Designing a nanobody against an FCB group carbonic anhydrase

The carbonic anhydrase target, possibly one domain of the protein: MIQAGTVVQSNVEPYHHFIALTSPNAADEVLFVTCSDARHFPFEPVRLHEGDHPFVVKETALVLKRTRRVAVAKIASNIPLHFARRTPLDAAVLQRLQAEAKASGRLPPAWIDDLP

The starting nanobody, numbered sequentially along its chain: QVQLQESGGGLVQPGGSLRLSCAASGLTPSILIMGWFRQAPGKEREFVAMIRFARGSTDYADSVKGRFTISRDNGKNTVYLQMDSLKPEDTAVYYCAAVEYLRGAGDFFDFRLSWGQGTQVTVSS

Modelled complex:
């Protein structure tokens, strides 16, 4: 099931990780966020650090400018061929990312409503 | 969109072997991954094997590791599933799948998943 804190990894190089930042809204969509090496996105304010999740071996940015509202069915149908499912985020980490994304000013107002 | 055609299914005794083929047709220089799934009656479709086109790396479901091998023709969009040491539990319809890059769509939406029609494999005495 795709819900807030779901982590998937692309099976296509460079094997980026993606996070569902929200649980499904009324339209059955989540905010789907690309994770990338923070060195490539120095101005992205929301970060993961070592210890936040097993995939995080270096400072990692949530690339909010590439965030999309994505249907759960589209993500789910791409598992496991395109996406490999990974351990979900711990609740505390998820809550921090949600709060920071909301405060960042980087997301459209309509999408802020999907955040708790 | 790529068209996928499976072949090579059939009836085989336990311990036997089969080789499945999946040919991708049309102009499909954008295929990134091909793989095999299977669905037994009354069960959900399950992953079997995949091969990534960039460097040829493979992954397998635990249930088939050591018995099944996925491979690709060099320079072609045809993949094979060599199935050895077949068991009755391997009985299923086997589906080929492909992930294509879609030019100009952007982020993760640049990819399209396509399915073949399926080929029956029956392992029975």
């Amino acid at each position: 099931m795709i819900q807030a804190g779901t982590v998937v990894q692309s099976n296509v190089e460079p094997y980026h990780h993606f996070i569902a930042l929200t649980s499904p809204n009324a339209a059955d969509e989540v905010l789907f966020v690309t994770c990338s090496d923070a060195r490539h996105f120095p101005f992205e304010p929301v970060r993961l650090h070592e210890g936040d999740h097993p995939f995080v071996v270096k400072e990692t940015a949530l690339v909010l400018k590439r965030t999309r509202r994505v249907a759960v069915a589209k993500i789910a149908s791409n598992i496991p061929l395109h996406f490999a499912r990974r351990t979900p985020l711990d609740a505390a980490v998820l809550q921090r990312l949600q709060a920071e994304a909301k405060a960042s000013g980087r997301l459209p107002p309509a999408w802020i409503d999907d955040l708790p | 969109q790529v068209q996928l055609q499976e072949s090579g299914g059939g009836l085989v005794q336990p311990g036997g072997s089969l080789r499945l083929s999946c040919a991708a047709s049309g102009l499909t220089p954008s295929i990134l991954i091909m793989g095999w799934f299977r669905q037994a009656p009354g069960k959900e479709r399950e992953f079997v094997a995949m091969i990534r086109f960039a460097r040829g790396s493979t992954d397998y479901a635990d249930s088939v590791k050591g018995r099944f091998t996925i491979s690709r023709d060099n320079g072609k969009n045809t993949v094979y599933l060599q199935m050895d040491s077949l068991k009755p539990e391997d009985t299923a319809v086997y589906y080929c799948a492909a992930v294509e890059y879609l030019r100009g769509a952007g982020d993760f939406f640049d990819f399209r998943l396509s399915w073949g029609q399926g080929t029956q494999v029956t392992v029975s005495s």

All structures and binding effects here are computed rather than measured, and they may be mistaken.

Problem. The starting nanobody is the parent sequence until a mutant outperforms it. What happens with the swaps I33V in CDR1 and A97Q in CDR3?

Solution. The mutant is predicted to impair binding and is dropped. Binder I33 rests against target N11, V12 and L81, while binder A97 only grazes target L81. Valine shortens a hydrophobic contact and glutamine adds polar bulk, but no reliable complex emerges to show which matters.

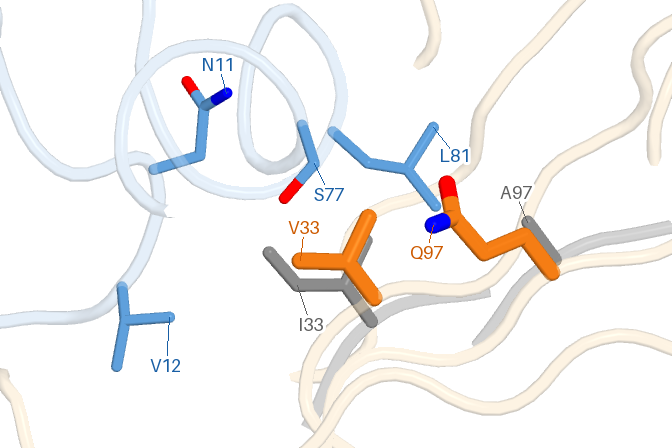
I33V and A97Q near target N11, V12, S77 and L81, with old side chains gray, new ones orange and target residues blue. Each close-up shows one of several predicted models, with close polar atoms joined by dashes; a bond that most other predictions lack is treated as absent in the text.

Problem. How do I33F and the CDR3 swap F108W fare together?

Solution. They are predicted to impair binding severely, so the parent sequence stays. Binder F108 lies against target F18, F32 and V70. Both swaps enlarge side chains already in contact, so crowding is plausible, though the mutant's placement is too uncertain to tell.

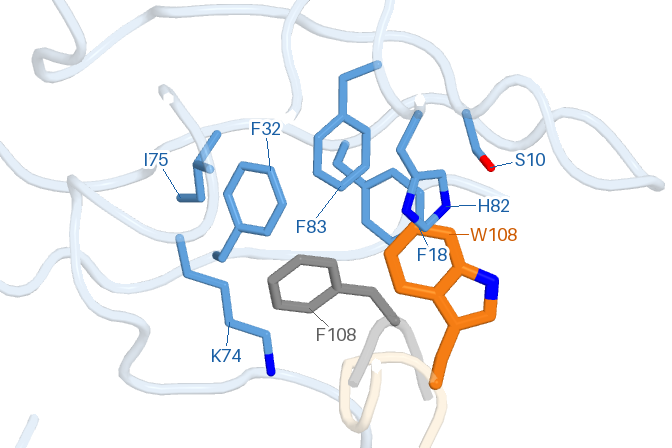
F108W with target F18, F32, H82 and F83.

Problem. What follows from V99T and F108E, both in CDR3?

Solution. This pair is predicted to improve binding greatly and is carried into the new parent sequence. Binder T99 keeps valine's contacts with target L81 and H82 while adding a hydroxyl. Binder E108 leaves target F32 and V70, stays against F18 and hydrogen-bonds to H16, a suitable partner for a carboxylate. Binder F111 also gains contacts with target K74, N78 and F83. The loop seems to settle more snugly, although neither swap can be credited alone.

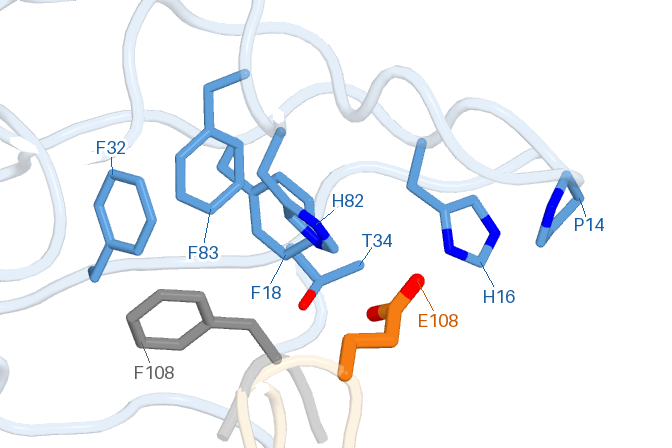
F108E with target H16, F18, F32 and T34.

Problem. Consider L32F in CDR1 with A97W and F109I in CDR3. How does binding respond?

Solution. The mutant is predicted to impair binding sharply and is set aside. Binder F32 adds target H82 to the existing V12 contact, and binder W97 presses on target L81, while binder I109 loses target F83. New polar bonds form elsewhere, but binder I33 leaves target N11 and L81, and framework F37 leaves target P80. The added bulk may displace established packing.

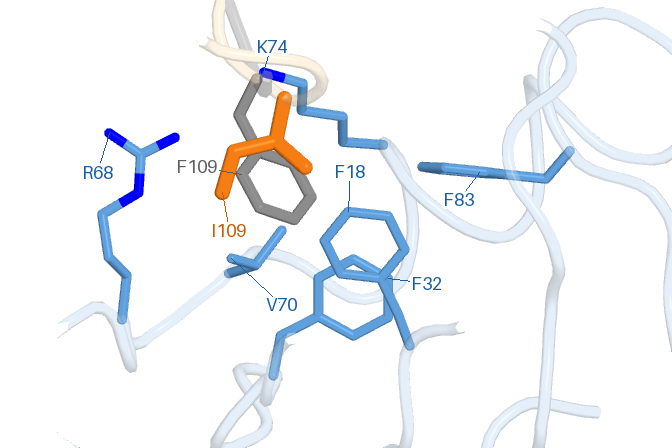
F109I with target F18, F32, R68 and F83.

Problem. What is the effect of M50I in CDR2 combined with E108Y?

Solution. Together they are predicted to impair binding substantially, and neither is kept. Binder M50 reaches target N11 and L81, which the shorter, branched isoleucine hardly meets. Binder Y108 still touches target H16 and F18 but lacks the hydrogen bond. Contacts also vanish between binder T99 and target H82, and between binder F111 and target K74 and N78.

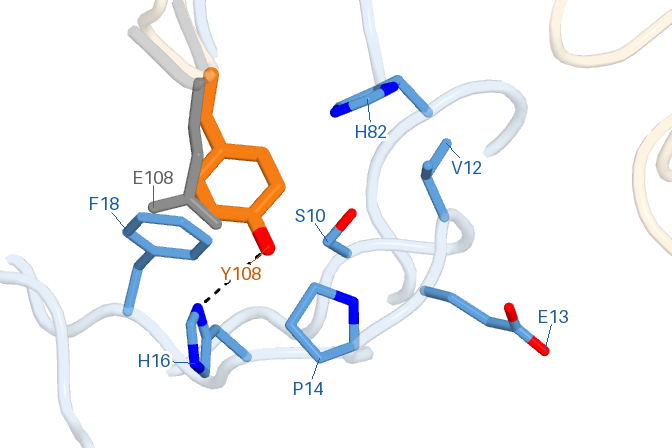
E108Y with target P14, H16 and F18.

Problem. How does a mutant with I33T and the CDR3 swaps D107Y and F111W compare?

Solution. It is predicted to impair binding heavily and is discarded. The swaps put a polar group at binder position 33, remove the charge that pairs binder D107 with target R68, and enlarge the ring beside target K74, N78, H82 and F83. With no dependable model of the complex, the cause remains open.

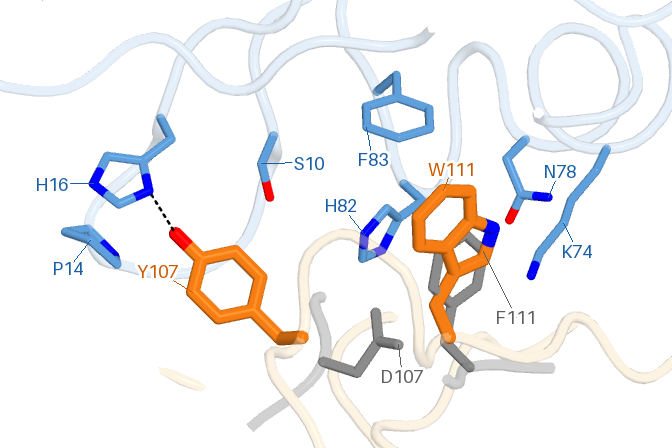
F111W and D107Y with target K74, N78, H82 and F83.

Problem. What about I33Q with D107N?

Solution. This combination is predicted to impair binding markedly, leaving the parent sequence in place. Glutamine brings an amide to the greasy target V12 and L81, and neutral asparagine cannot form a salt bridge with target R68. These are only candidate explanations, since the mutant cannot be placed with confidence.

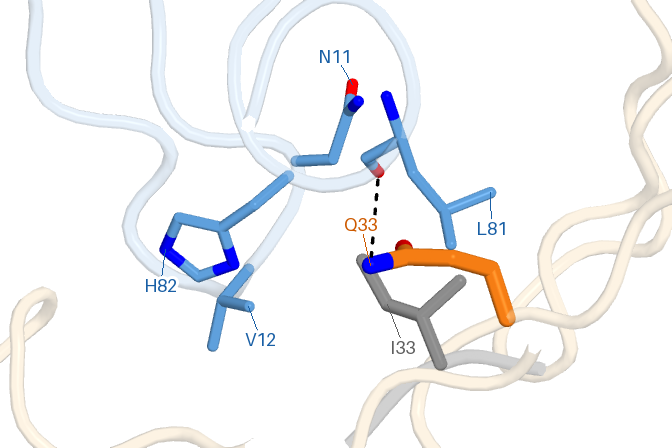
I33Q with target N11, V12 and L81.

Problem. Take L32S, the CDR2 swap R55H, and E108L. What is the result?

Solution. The three are predicted to impair binding strongly and go no further. Small binder S32 scarcely reaches target V12. Binder H55 offers target E13 a hydrogen bond where arginine makes a salt bridge. Binder L108 keeps target F18 but loses H16, and binder T99 slips off target L81. These losses probably add up.

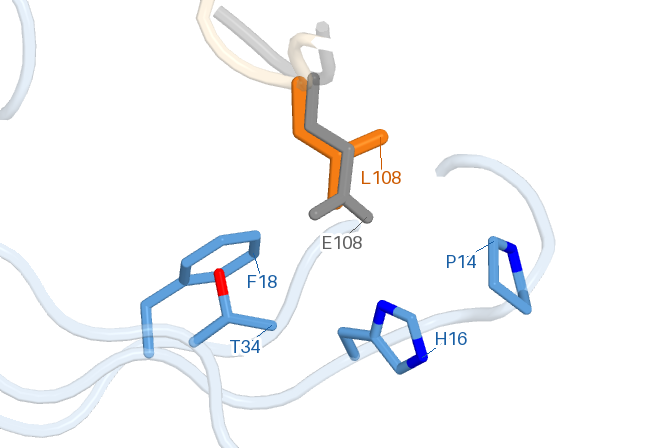
E108L with target P14, H16, F18 and T34.

Problem. What do L32I and F111L do?

Solution. They are predicted to impair binding and are not retained. Binder I32 keeps target V12 and gains H82. Binder L111 holds target H82 and F83 but loses K74 and N78, and binder E108 packs less against target H16. Leucine may be too small to span the space between the target's helix and the neighboring residues.

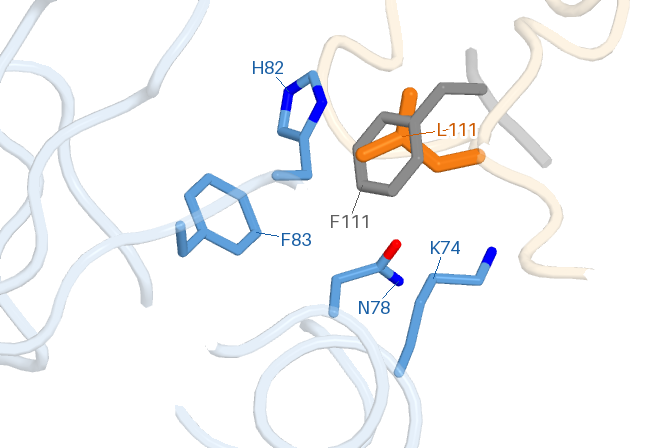
F111L with target K74, N78, H82 and F83.

Problem. How does the CDR3 pair E100W and A105S perform?

Solution. These swaps are predicted to improve binding, and both join the parent sequence. Neither position touches the target consistently before or after, so contacts do not explain the gain. An effect on loop shape or charge is possible.

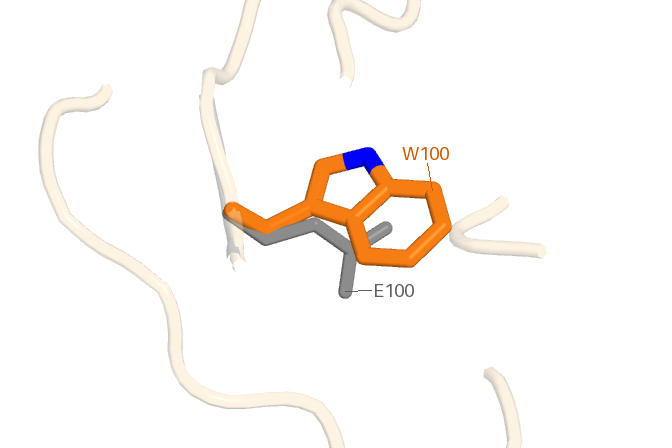
E100W, with no target residue close enough to be drawn.

Problem. What comes of I33P with R55S?

Solution. The mutant is predicted to impair binding, so the parent sequence stands. Binder P33 retains target N11 and V12 but loses L81, and binder S55 gives up the salt bridge to target E13. Binder L32, F37 and M50 each lose a contact too. New ones with target S10, Y15 and P80 apparently do not compensate.

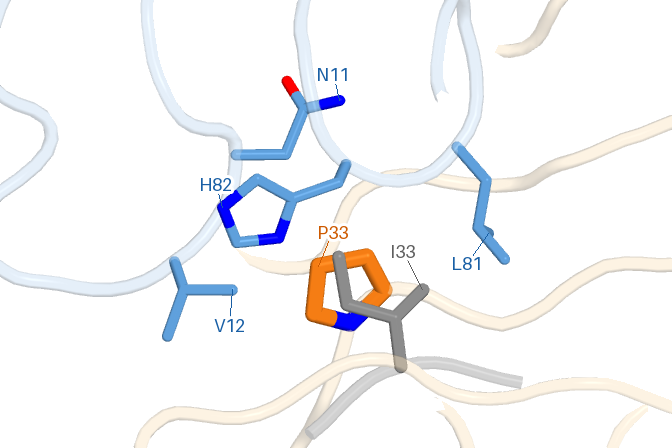
I33P with target N11, V12 and L81.

Problem. Suppose CDR1 takes G35L and CDR2 takes A54F. How does binding change?

Solution. The swaps are predicted to impair binding by a wide margin and are dropped. Each turns a glancing contact into a full one, binder L35 with target L81 and binder F54 with target E13. Binder L113 and W115 also reach target L81, yet binder I33 and M50 lose it, and framework F47 loses target P80. Leucine may be filling the space that the target's loop needs.

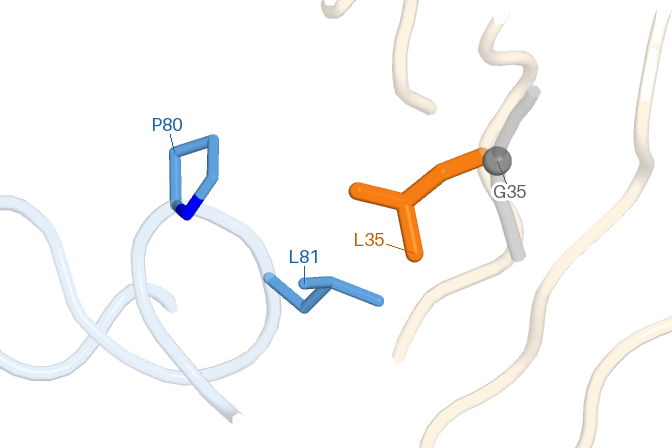
G35L with target P80 and L81.

Problem. What is the outcome of A98F, E108D and F109I, all in CDR3?

Solution. This set is predicted to impair binding and is left behind. Binder F98 only brushes target L81, as alanine does. Binder D108 keeps the negative charge but loses target H16, suggesting that glutamate's length matters. Binder I109 loses target F83 while keeping F18, F32, R68 and the backbone hydrogen bond to K74.

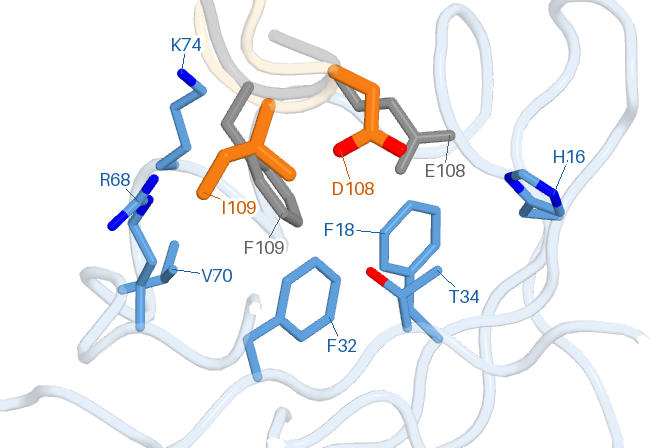
F109I and E108D with target H16, F18, F32, R68 and K74.

Problem. How do L32Q and D107Q affect the design?

Solution. They are predicted to leave binding essentially unchanged, and the parent sequence is retained. Binder Q32 still lies against target V12, while binder Q107 loses the salt bridge to target R68. Binder E108 gains a hydrogen bond to target T34 and binder Y101 meets target H82, but binder F109 loses target F83 and binder F111 loses its backbone bond to target K74. The salt bridge therefore looks dispensable here, perhaps because other contacts offset it.

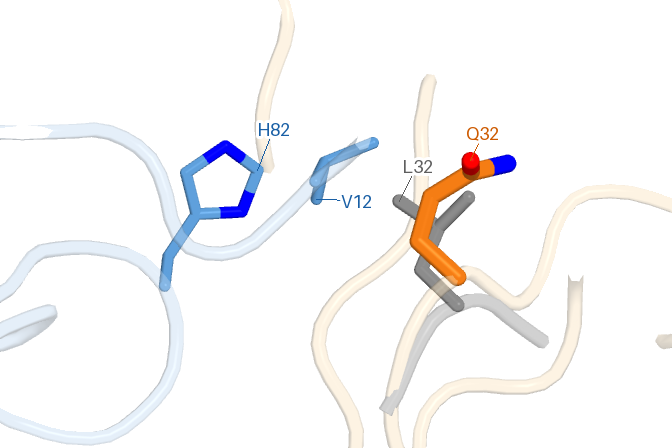
L32Q with target V12 and H82.

Problem. What happens with T99R and F109V?

Solution. The pair is predicted to impair binding drastically and is discarded. In the parent sequence, binder T99 fits against target L81 and hydrogen-bonds to H82, where arginine may be too long. Valine offers less surface to target F18 and F32 than phenylalanine does. No trustworthy complex is available to check either idea.

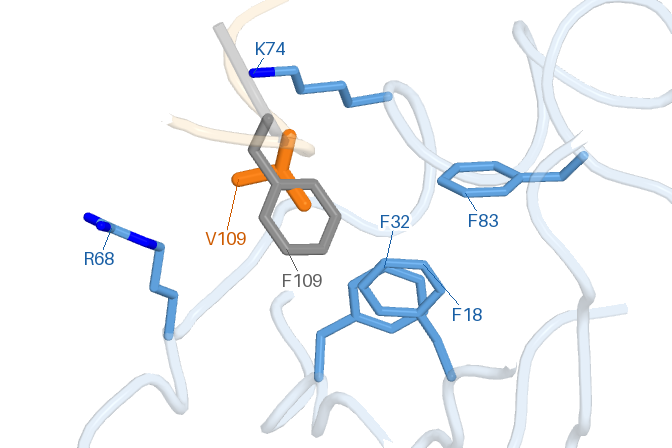
F109V with target F18, F32, R68 and F83.

Problem. How does CDR3 respond to Y101R, F109L and R112Y?

Solution. This mutant is predicted to improve binding and becomes the parent sequence. Binder L109 keeps target F18, F32, R68 and the backbone bond to K74, losing F83, while binder L113 gains target S77. Binder positions 101 and 112 make no lasting contact either way. Isoleucine at 109 makes the same contacts in less successful mutants, so the gain may come from leucine's shape or from the accompanying swaps.

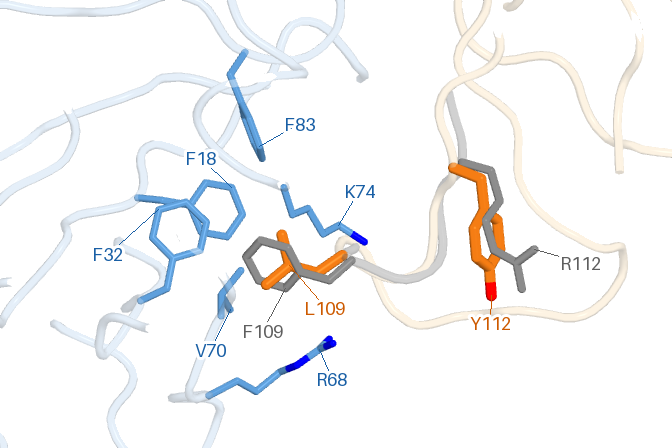
F109L and R112Y with target F18, F32, R68 and K74.

Problem. What results from G35A with the CDR3 swaps L109I and L113F?

Solution. The mutant is predicted to impair binding severely and is not kept. Alanine adds bulk near target L81, isoleucine branches close to the backbone that bonds to target K74, and phenylalanine enlarges the side chain against target S77 and N78. Any could disturb the fit, but the modelled placement is unreliable.

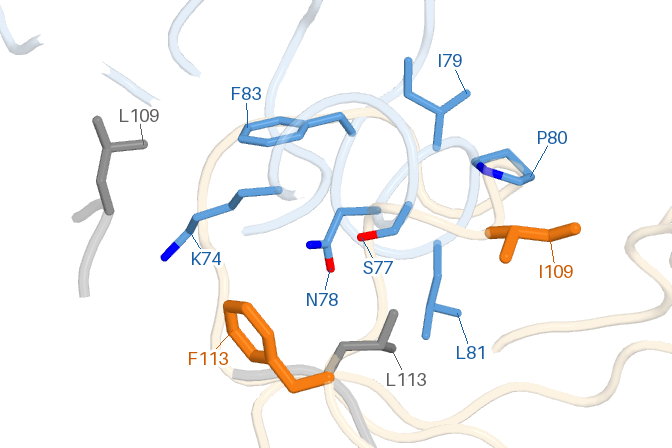
L109I and L113F laid onto the parent sequence's pose, with target K74, S77, N78 and L81.

The best design overall carries V99T, E100W, Y101R, A105S, F108E, F109L and R112Y, all in CDR3. It has a confidently modelled interface and is predicted to improve binding greatly over the start.

Its sequence is: QVQLQESGGGLVQPGGSLRLSCAASGLTPSILIMGWFRQAPGKEREFVAMIRFARGSTDYADSVKGRFTISRDNGKNTVYLQMDSLKPEDTAVYYCAATWRLRGSGDELDFYLSWGQGTQVTVSS

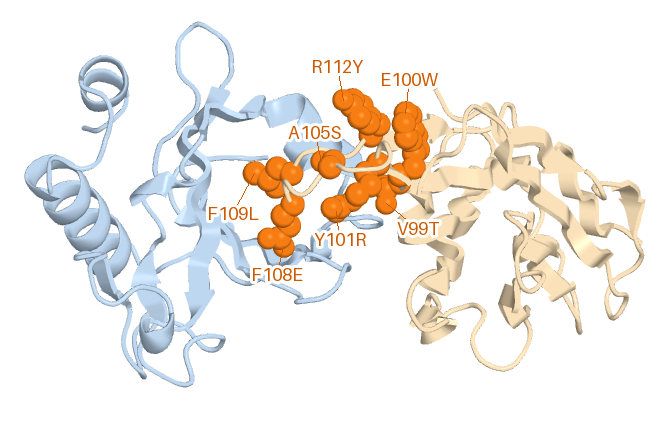
The whole final complex, with the target pale blue, the binder pale orange and side chains that differ from the start as orange spheres.

Against this target, the predictions favor a hydrophobic cradle for its P80 and L81, built from binder I33, F37, F47 and M50, with glycine at 35 leaving room. On the target's neighboring loop, they favor binder R52 hydrogen-bonding to N11 and binder R55 pairing with E13. In CDR3, they favor a small threonine at 99 for target H82, glutamate at 108 to reach target H16, leucine or phenylalanine at 109 against target F18 and F32, phenylalanine at 111 between target K74, N78, H82 and F83, and leucine at 113 along the target's helix. Binder positions 32 and 107 appear more forgiving, since both accept glutamine.

The predictions argue against replacing binder I33 or E108, adding bulk around target L81, or putting isoleucine or valine at binder position 109. Every mutant combines several swaps, so these preferences are inferences rather than isolated effects.